A phenylalanine just past the end of a target strand was the most distinctive residue of this site, touched by a strand, a loop and both helices of the starting 67-residue minibinder. The target was Immunity protein 26 from Flavobacterium. All structures and binding effects here are computed predictions and may be mistaken.

Target sequence: MAKKIKRGDIFKVIENGEVRYFQYFYTDPNYLGGDLIWIFNLNKETQDFNEILNSGYSFYFYTKIVAGIKMKKWEFLTNIEIEEKMNFYPSFRWRDIETGLWYKLQYDKKLLLGMTLNDEELKIPVVSFQFPVGAIEFIVEGADFFTKYTVESDTKYFEINKRF

Starting binder: MREIIVEIKGKKLAVVVNTRDPYKPSVPFYGDLDLNKKVTQFLMKLDDGLTAEEVDEAIRKFLKKLQ

Backbone model:
């Protein structure tokens, strides 16, 4: 590996004729260990980096960026400083399987959500790690697909496997 | 769906290698946060391009070493 990834690196994904872009923010030192990415809303080829930025961010998750580069699942495009308004840590939800209580994990913070989740809390993604091949599917399909997947995973987990 | 539910030194962990496609693994975590972090750090070092079955096997071997 000749070059390490840096905060602000933007990558381009091309899959089945679909074009998407994401930006690397940081690698989590606390609860996970993956590379946090934010996926942009833009879904077309462009030579104008401002078009990517102006599309805004859609959703986020953890993946292994270097692996995706090696597998040619995405390619480095440019580095653009992340705007101050995005200088925050996004949240993930996590369930303590001993108590059944849900928590919101935000960088180094853990906030109790409760035994059940409301509709807004269900939009907080389950803490998970996405290998590049699976990550491509979420990146192309978009935020609603990713949210549905995380909710379906919870449902299948609790239907099939009982607490300890 | 592939589920790994273990207890290590009194701490419980659930790791799901969940995918609709066996070649597109996704790993949601439940249970102990310290164990979750160790598994994720292991996954960051794991070989690229593994199937869900291979990821499941690798995680199980890693967790056995933690006892």
């Amino acid at each position: 590996m000749a070059k390490k990834i840096k905060r602000g690196d933007i990558f381009k994904v091309i899959e089945n004729g679909e074009v998407r872009y994401f930006q690397y923010f940081y690698t989590d030192p606390n609860y996970l260990g993956g590379d946090l990415i934010w996926i942009f809303n833009l879904n077309k080829e462009t030579q104008d980096f401002n078009e990517i930025l102006n599309s805004g961010y859609s959703f986020y998750f953890y993946t292994k960026i270097v692996a995706g580069i090696k597998m040619k699942k995405w390619e480095f495009l440019t580095n653009i400083e992340i705007e101050e308004k995005m200088n925050f840590y996004p949240s993930f939800r996590w369930r303590d399987i001993e108590t059944g209580l849900w928590y919101k994990l935000q960088y180094d913070k853990k906030l109790l959500l409760g035994m059940t989740l409301n509709d807004e809390e269900l939009k907080i993604p389950v803490v998970s790690f996405q290998f590049p091949v699976g990550a491509i599917e979420f990146i192309v399909e978009g935020a609603d697909f990713f949210t549905k997947y995380t909710v379906e995973s919870d449902t299948k987990y609790f239907e099939i496997n009982k607490r300890f | 769906m592939r589920e790994i539910i273990v207890e290590i030194k009194g701490k419980k962990l659930a790791v799901v290698v969940n995918t609709r496609d066996p070649y597109k693994p996704s790993v949601p975590f439940y249970g102990d946060l310290d164990l979750n972090k160790k598994v994720t750090q292991f996954l960051m070092k794991l070989d690229d391009g593994l199937t869900a079955e291979e990821v499941d096997e690798a995680i199980r071997k890693f967790l056995k070493k933690l006892q």

That phenylalanine was the target's Phe131. Beside it, the binder's third strand paired with the backbone of target Val127 and Phe129. Each design below was made from the running best and compared with it.

E3I+I5E changed the binder's first strand, where Glu3 had grazed target Ile160 and Ile5 had rested on target Phe164. The pair was predicted to boost binding greatly and became the running best. Ile3 lay against target Tyr157 and Ile160, Glu5 hydrogen-bonded to Tyr157, and binder Met1 gained contact with target Ser153 and Tyr157. The strand probably matched this target helix better, though this design alone could not divide the credit.

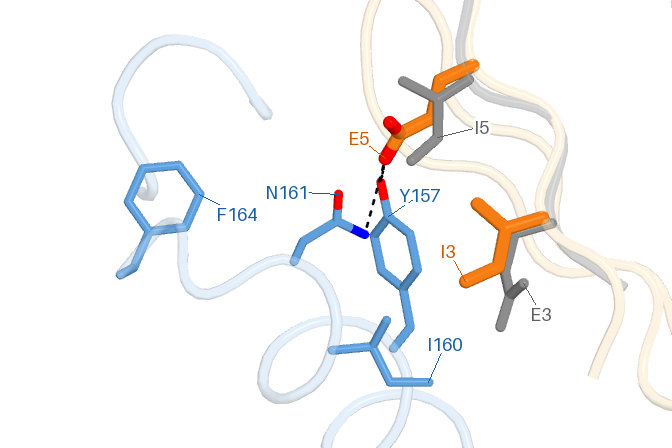
E3I+I5E near target Tyr157, Ile160 and Phe164, with old side chains gray, new ones orange and target residues blue. Only one of the repeated predictions is pictured each time, with dashes for its possible hydrogen bonds; the discussion ignores those that don't recur across predictions.

S26V replaced a third-strand serine that hydrogen-bonded to target Gln130 and touched Tyr149. The design was predicted to bind worse. Valine contacted target Gln130, Phe138 and Tyr149, but the added nonpolar surface apparently did not repay the lost hydrogen bond.

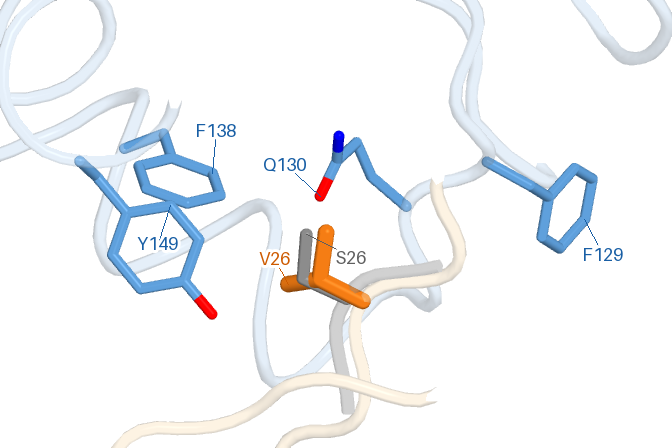
S26V beside target Gln130, Phe138 and Tyr149.

N18H+Y30M altered two binder strands. Asn18 had hydrogen-bonded to target Ser153 and touched Tyr149, while Tyr30 had hydrogen-bonded to target Asp154 amid Ile97, Tyr157 and Phe158. By the model, this design was far less likely to bind. It had no reliable placement on the target. Losing the hydrogen bonds may have mattered, but either mutation could have been responsible.

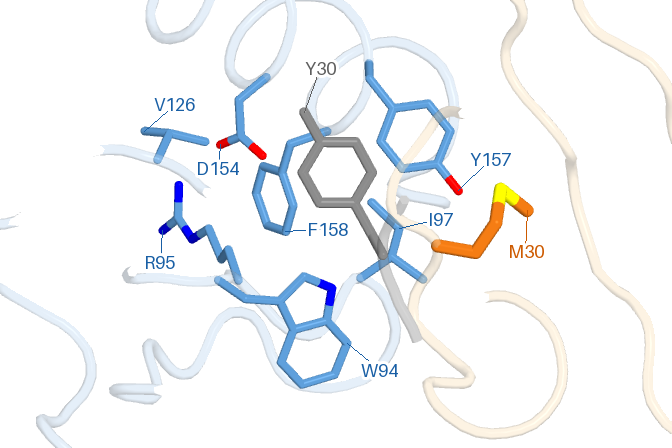
Y30M among target Ile97, Asp154, Tyr157 and Phe158.

A14R+R20V changed a second-strand alanine lying against target Ile97 and Tyr157, and a loop arginine lying against target Phe145 and Tyr149. Predicted binding diminished sharply, and the complex could not be modelled with confidence. Arginine may have been too large for the alanine's space, although neither mutation was tested alone.

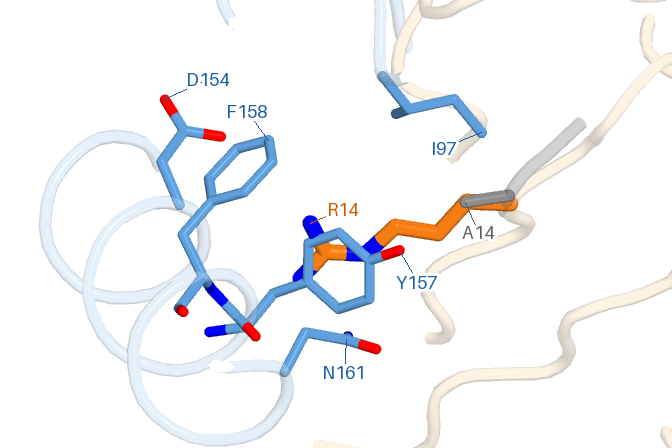
A14R overlaid on the earlier pose, near target Ile97 and Tyr157.

L33Y sat in the binder's first helix, where leucine nestled among target Tyr31, Trp94 and Leu105. The design was predicted to bind far more weakly. No dependable structure emerged, but a longer, rigid side chain with a polar tip plausibly fitted this hydrophobic patch poorly.

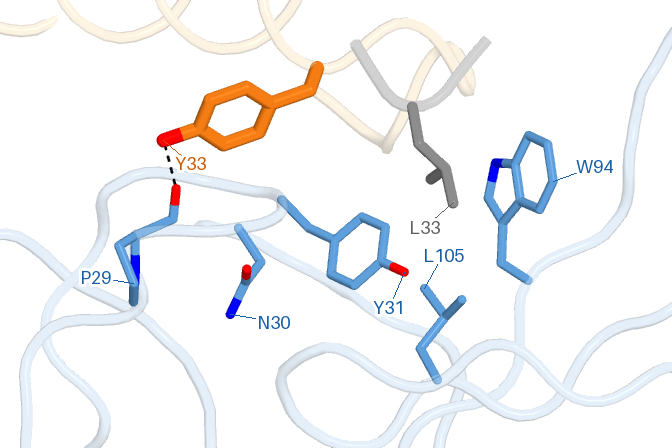
L33Y among target Tyr31, Trp94 and Leu105.

V55M lengthened a second-helix residue that touched target Phe131. It was predicted to diminish binding. Methionine still reached the ring, but binder Pro25 lost its contact there and binder Tyr30 lost its packing against target Asp154. The extra bulk may have nudged the interface out of position.

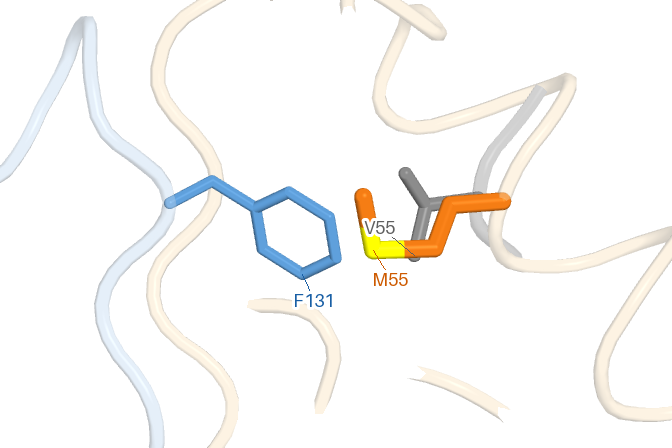
V55M next to target Phe131.

N36I removed a first-helix asparagine that hydrogen-bonded to the backbone of target Tyr31. This design was predicted to bind more tightly and became the running best. Isoleucine only brushed target Tyr31, Leu32, Trp94 and Val127. Elsewhere, binder Phe29 gained contact with target Phe129 and binder Asp48 formed a salt bridge with target Lys70, while binder Tyr30 left target Ile97. A nonpolar residue probably suited these hydrophobic surroundings, though such light contacts explain the gain only partly.

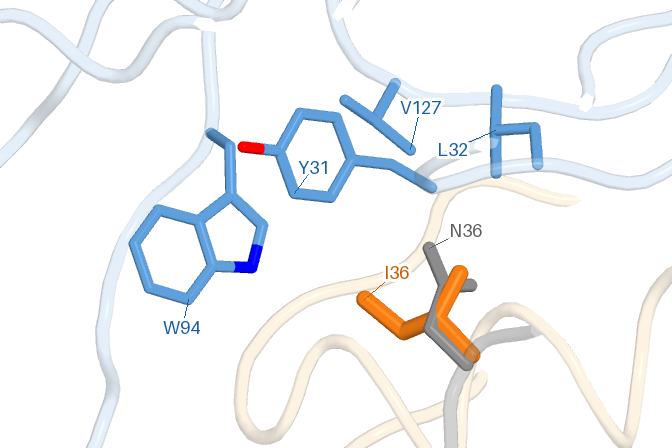
N36I near target Tyr31, Leu32, Trp94 and Val127.

E53K reversed a charge on the binder's second helix, at a position with no lasting target contact. Predicted binding was essentially unchanged, and the mutation was not kept. Lysine found no partner either, and the salt bridge from binder Asp48 to target Lys70 disappeared at no evident cost.

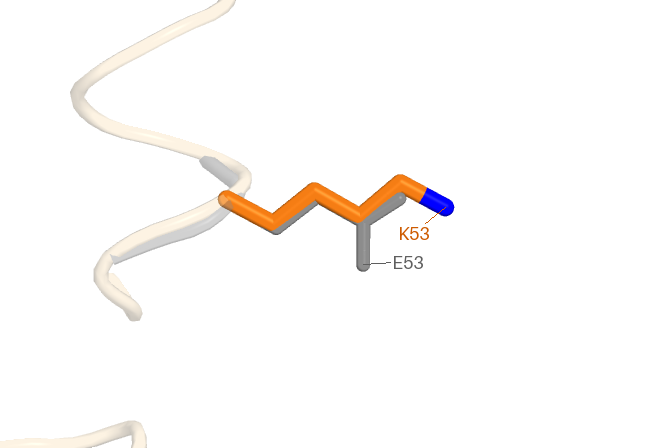
E53K, with no target residue near enough to draw.

V55Y put an aromatic ring in place of the binder valine touching target Phe131. The design was less likely to bind, by the model. Tyrosine kept that contact, while the bridge to target Lys70 was lost. Since E53K had shed the same bridge harmlessly, excess size was the likelier cause, as with methionine.

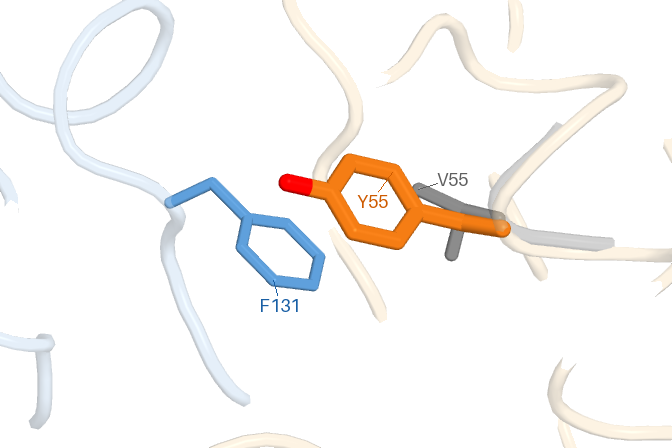
V55Y next to target Phe131.

E5I restored the starting residue where binder Glu5 now lay against target Tyr157 and hydrogen-bonded to both it and Asn161. The design was predicted to bind far worse, with no trustworthy bound arrangement. This isolated Glu5 as important in the running best, probably through polar bonds that isoleucine cannot make. The separate contribution of Ile3 stayed unknown.

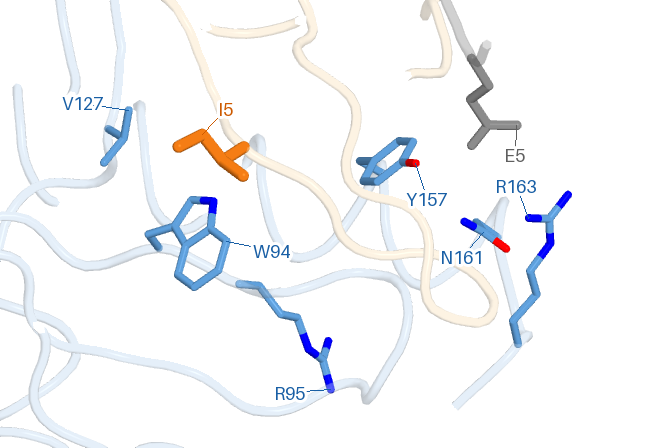
E5I overlaid on the earlier pose, near target Tyr157, Asn161 and Arg163.

P25I replaced a third-strand proline resting on target Phe131. It was predicted to boost binding and was carried forward. Isoleucine kept the packing and added a hydrogen bond between its backbone and that of Phe131. Proline lacks an amide hydrogen, so replacing it probably let the strand pairing extend. The binder also gained a salt bridge from Arg20 to target Glu137, and contacts from Tyr23 to target Val133 and from Leu46 to target Phe131.

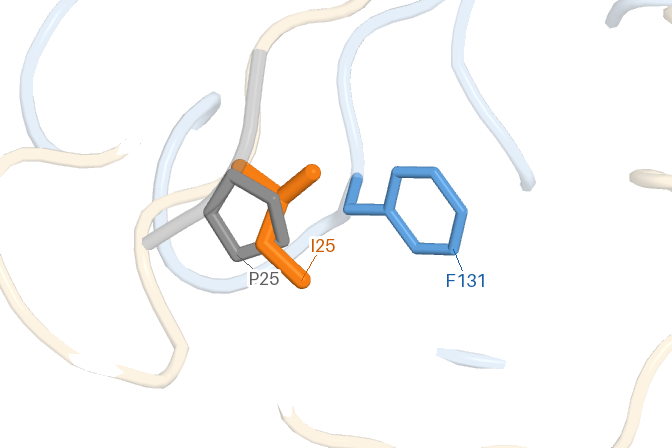
P25I beside target Phe131.

D48S shortened a binder loop residue that formed a salt bridge with target Lys64 and touched Ala67 and Met71. The design was predicted to bind about as well, so the running best stood. Serine touched target Pro132 instead, and binder Leu46 slipped off target Phe131. The salt bridge seemingly contributed little, as is common near solvent.

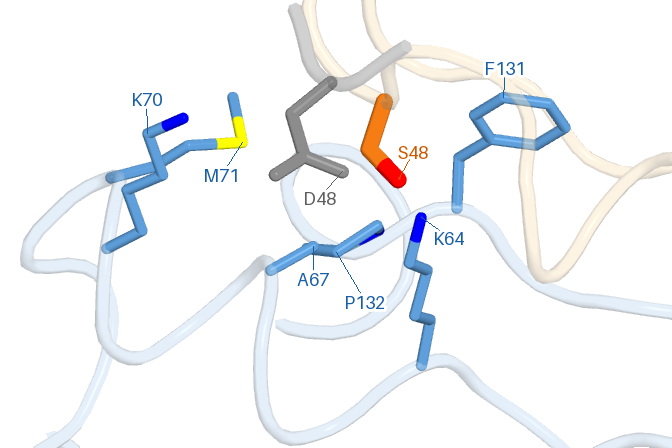
D48S near target Lys64, Ala67, Met71 and Pro132.

K24H changed a binder loop lysine that lay over target Val133 and Gly134 and paired with the charge of Glu137. Predicted binding held level, and lysine stayed. Histidine hydrogen-bonded to target Glu137 and touched Gly134 and Tyr149, while binder Leu46 again lost its packing. One polar contact may simply have replaced another.

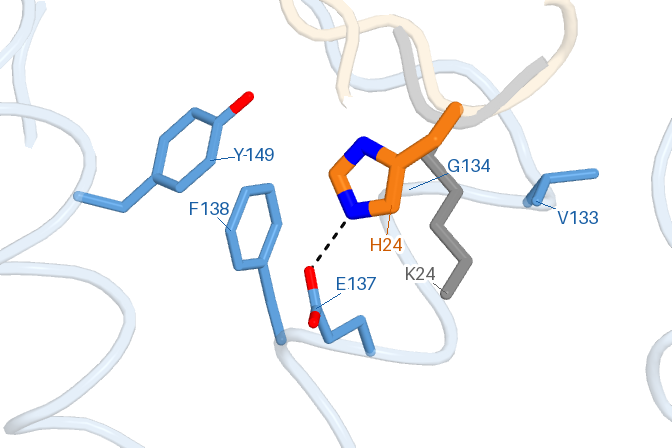
K24H near target Val133, Gly134, Glu137 and Tyr149.

G31M+T40W enlarged two binder residues. The backbone of loop residue Gly31 had hydrogen-bonded to target Trp94 and Arg95, and Thr40 in the first helix had touched target Leu32. The model made this design much less likely to bind and gave no convincing complex. The loop may have needed glycine's flexibility, or tryptophan may have lacked room, and the two effects could not be separated.

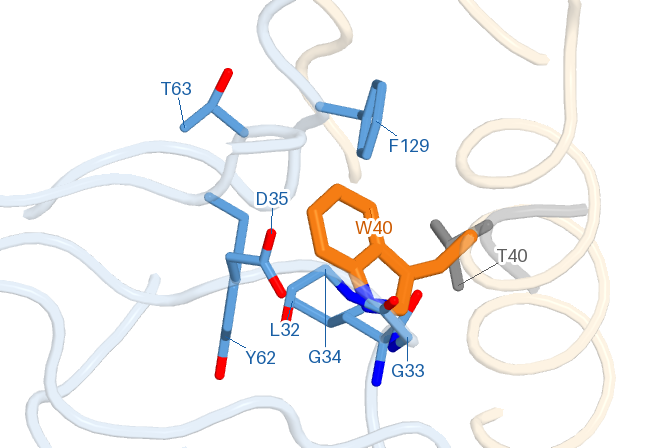
T40W overlaid on the earlier pose, near target Leu32, Gly33 and Phe129.

K12Y replaced a second-strand lysine that lay along target Ile97 and Glu98 and formed a salt bridge with the latter. It was predicted to diminish binding greatly. The new contacts were too uncertain to read, but tyrosine could not supply the positive charge that probably suited this acidic loop.

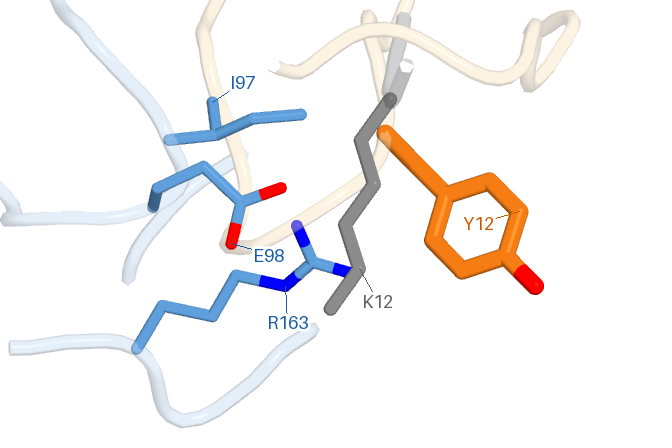
K12Y overlaid on the earlier pose, near target Ile97, Glu98 and Arg163.

D48W put a large aromatic residue where the binder's aspartate met target Lys64, Ala67 and Met71. Predicted binding hardly moved, and the mutation was set aside. Tryptophan lay against target Ala67, Lys70 and Met71, while the salt bridge and binder Leu46's packing were lost. Together with serine, this suggested a tolerant position.

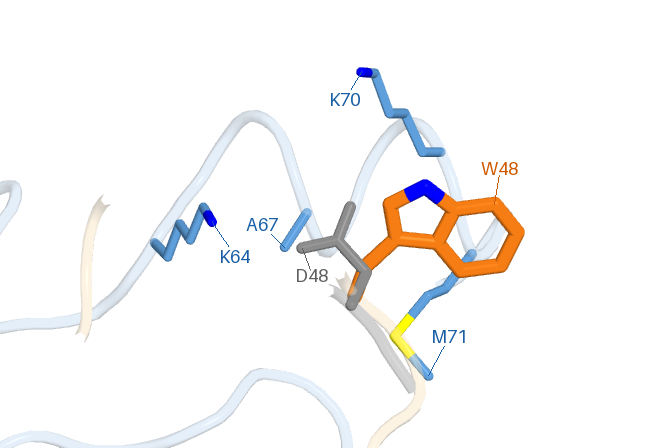
D48W near target Lys64, Ala67, Lys70 and Met71.

R20D reversed the charge of the binder loop arginine that paired with target Glu137 and touched Tyr149. The design was predicted to bind comparably and was not adopted. Aspartate sat near the like charge of Glu137, while binder Ser26 gained contact with target Tyr149 and binder Lys37 with target Pro29. Those gains or screening by water may have offset the repulsion, but the contacts did not settle it.

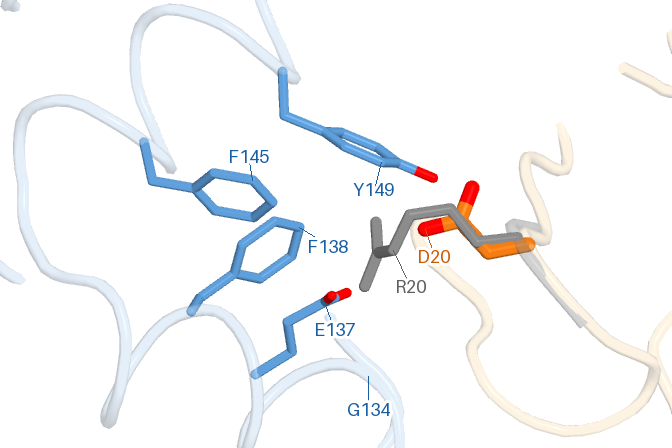
R20D near target Glu137, Phe145 and Tyr149.

The best design overall carried E3I+I5E+P25I+N36I and was predicted to bind far better than the start.

Final binder: MRIIEVEIKGKKLAVVVNTRDPYKISVPFYGDLDLIKKVTQFLMKLDDGLTAEEVDEAIRKFLKKLQ

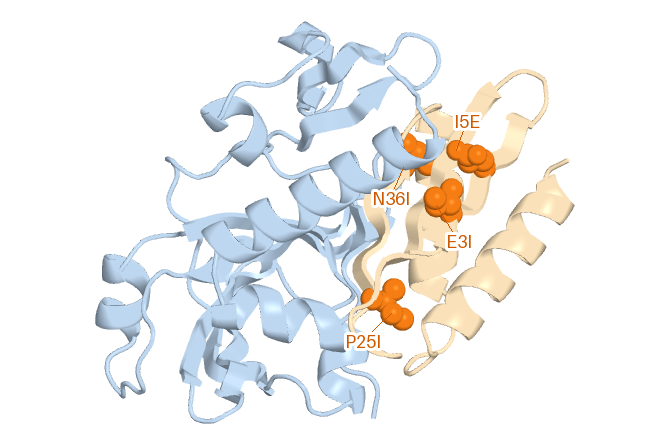
The final complex, with the target pale blue, the binder pale orange and the side chains of E3I+I5E+P25I+N36I as orange spheres.

For this target, the predictions favored a binder strand whose residues 25, 27 and 29 paired with the backbone of target Phe131, Phe129 and Val127, with isoleucine over proline at 25 and a hydrogen-bonding serine at 26. They favored Glu5, accompanied by Ile3, against target Tyr157, and Lys12 beside target Glu98. Near target Trp94 they preferred aliphatic residues, Leu33 and Ile36, and against Phe131 a compact Val55.

The changes to avoid, by the model, were extra bulk at binder position 55, tyrosine at 12 or 33, and branched nonpolar residues at 5 or 26. Binder Ala14, Asn18, Tyr30, Gly31 and Thr40 looked prudent to keep, though that evidence came only from paired mutations. Positions 20, 24, 48 and 53 accepted the single mutations tried with little change in predicted binding, so a modelled salt bridge was not in itself a sign that a residue carried the interface.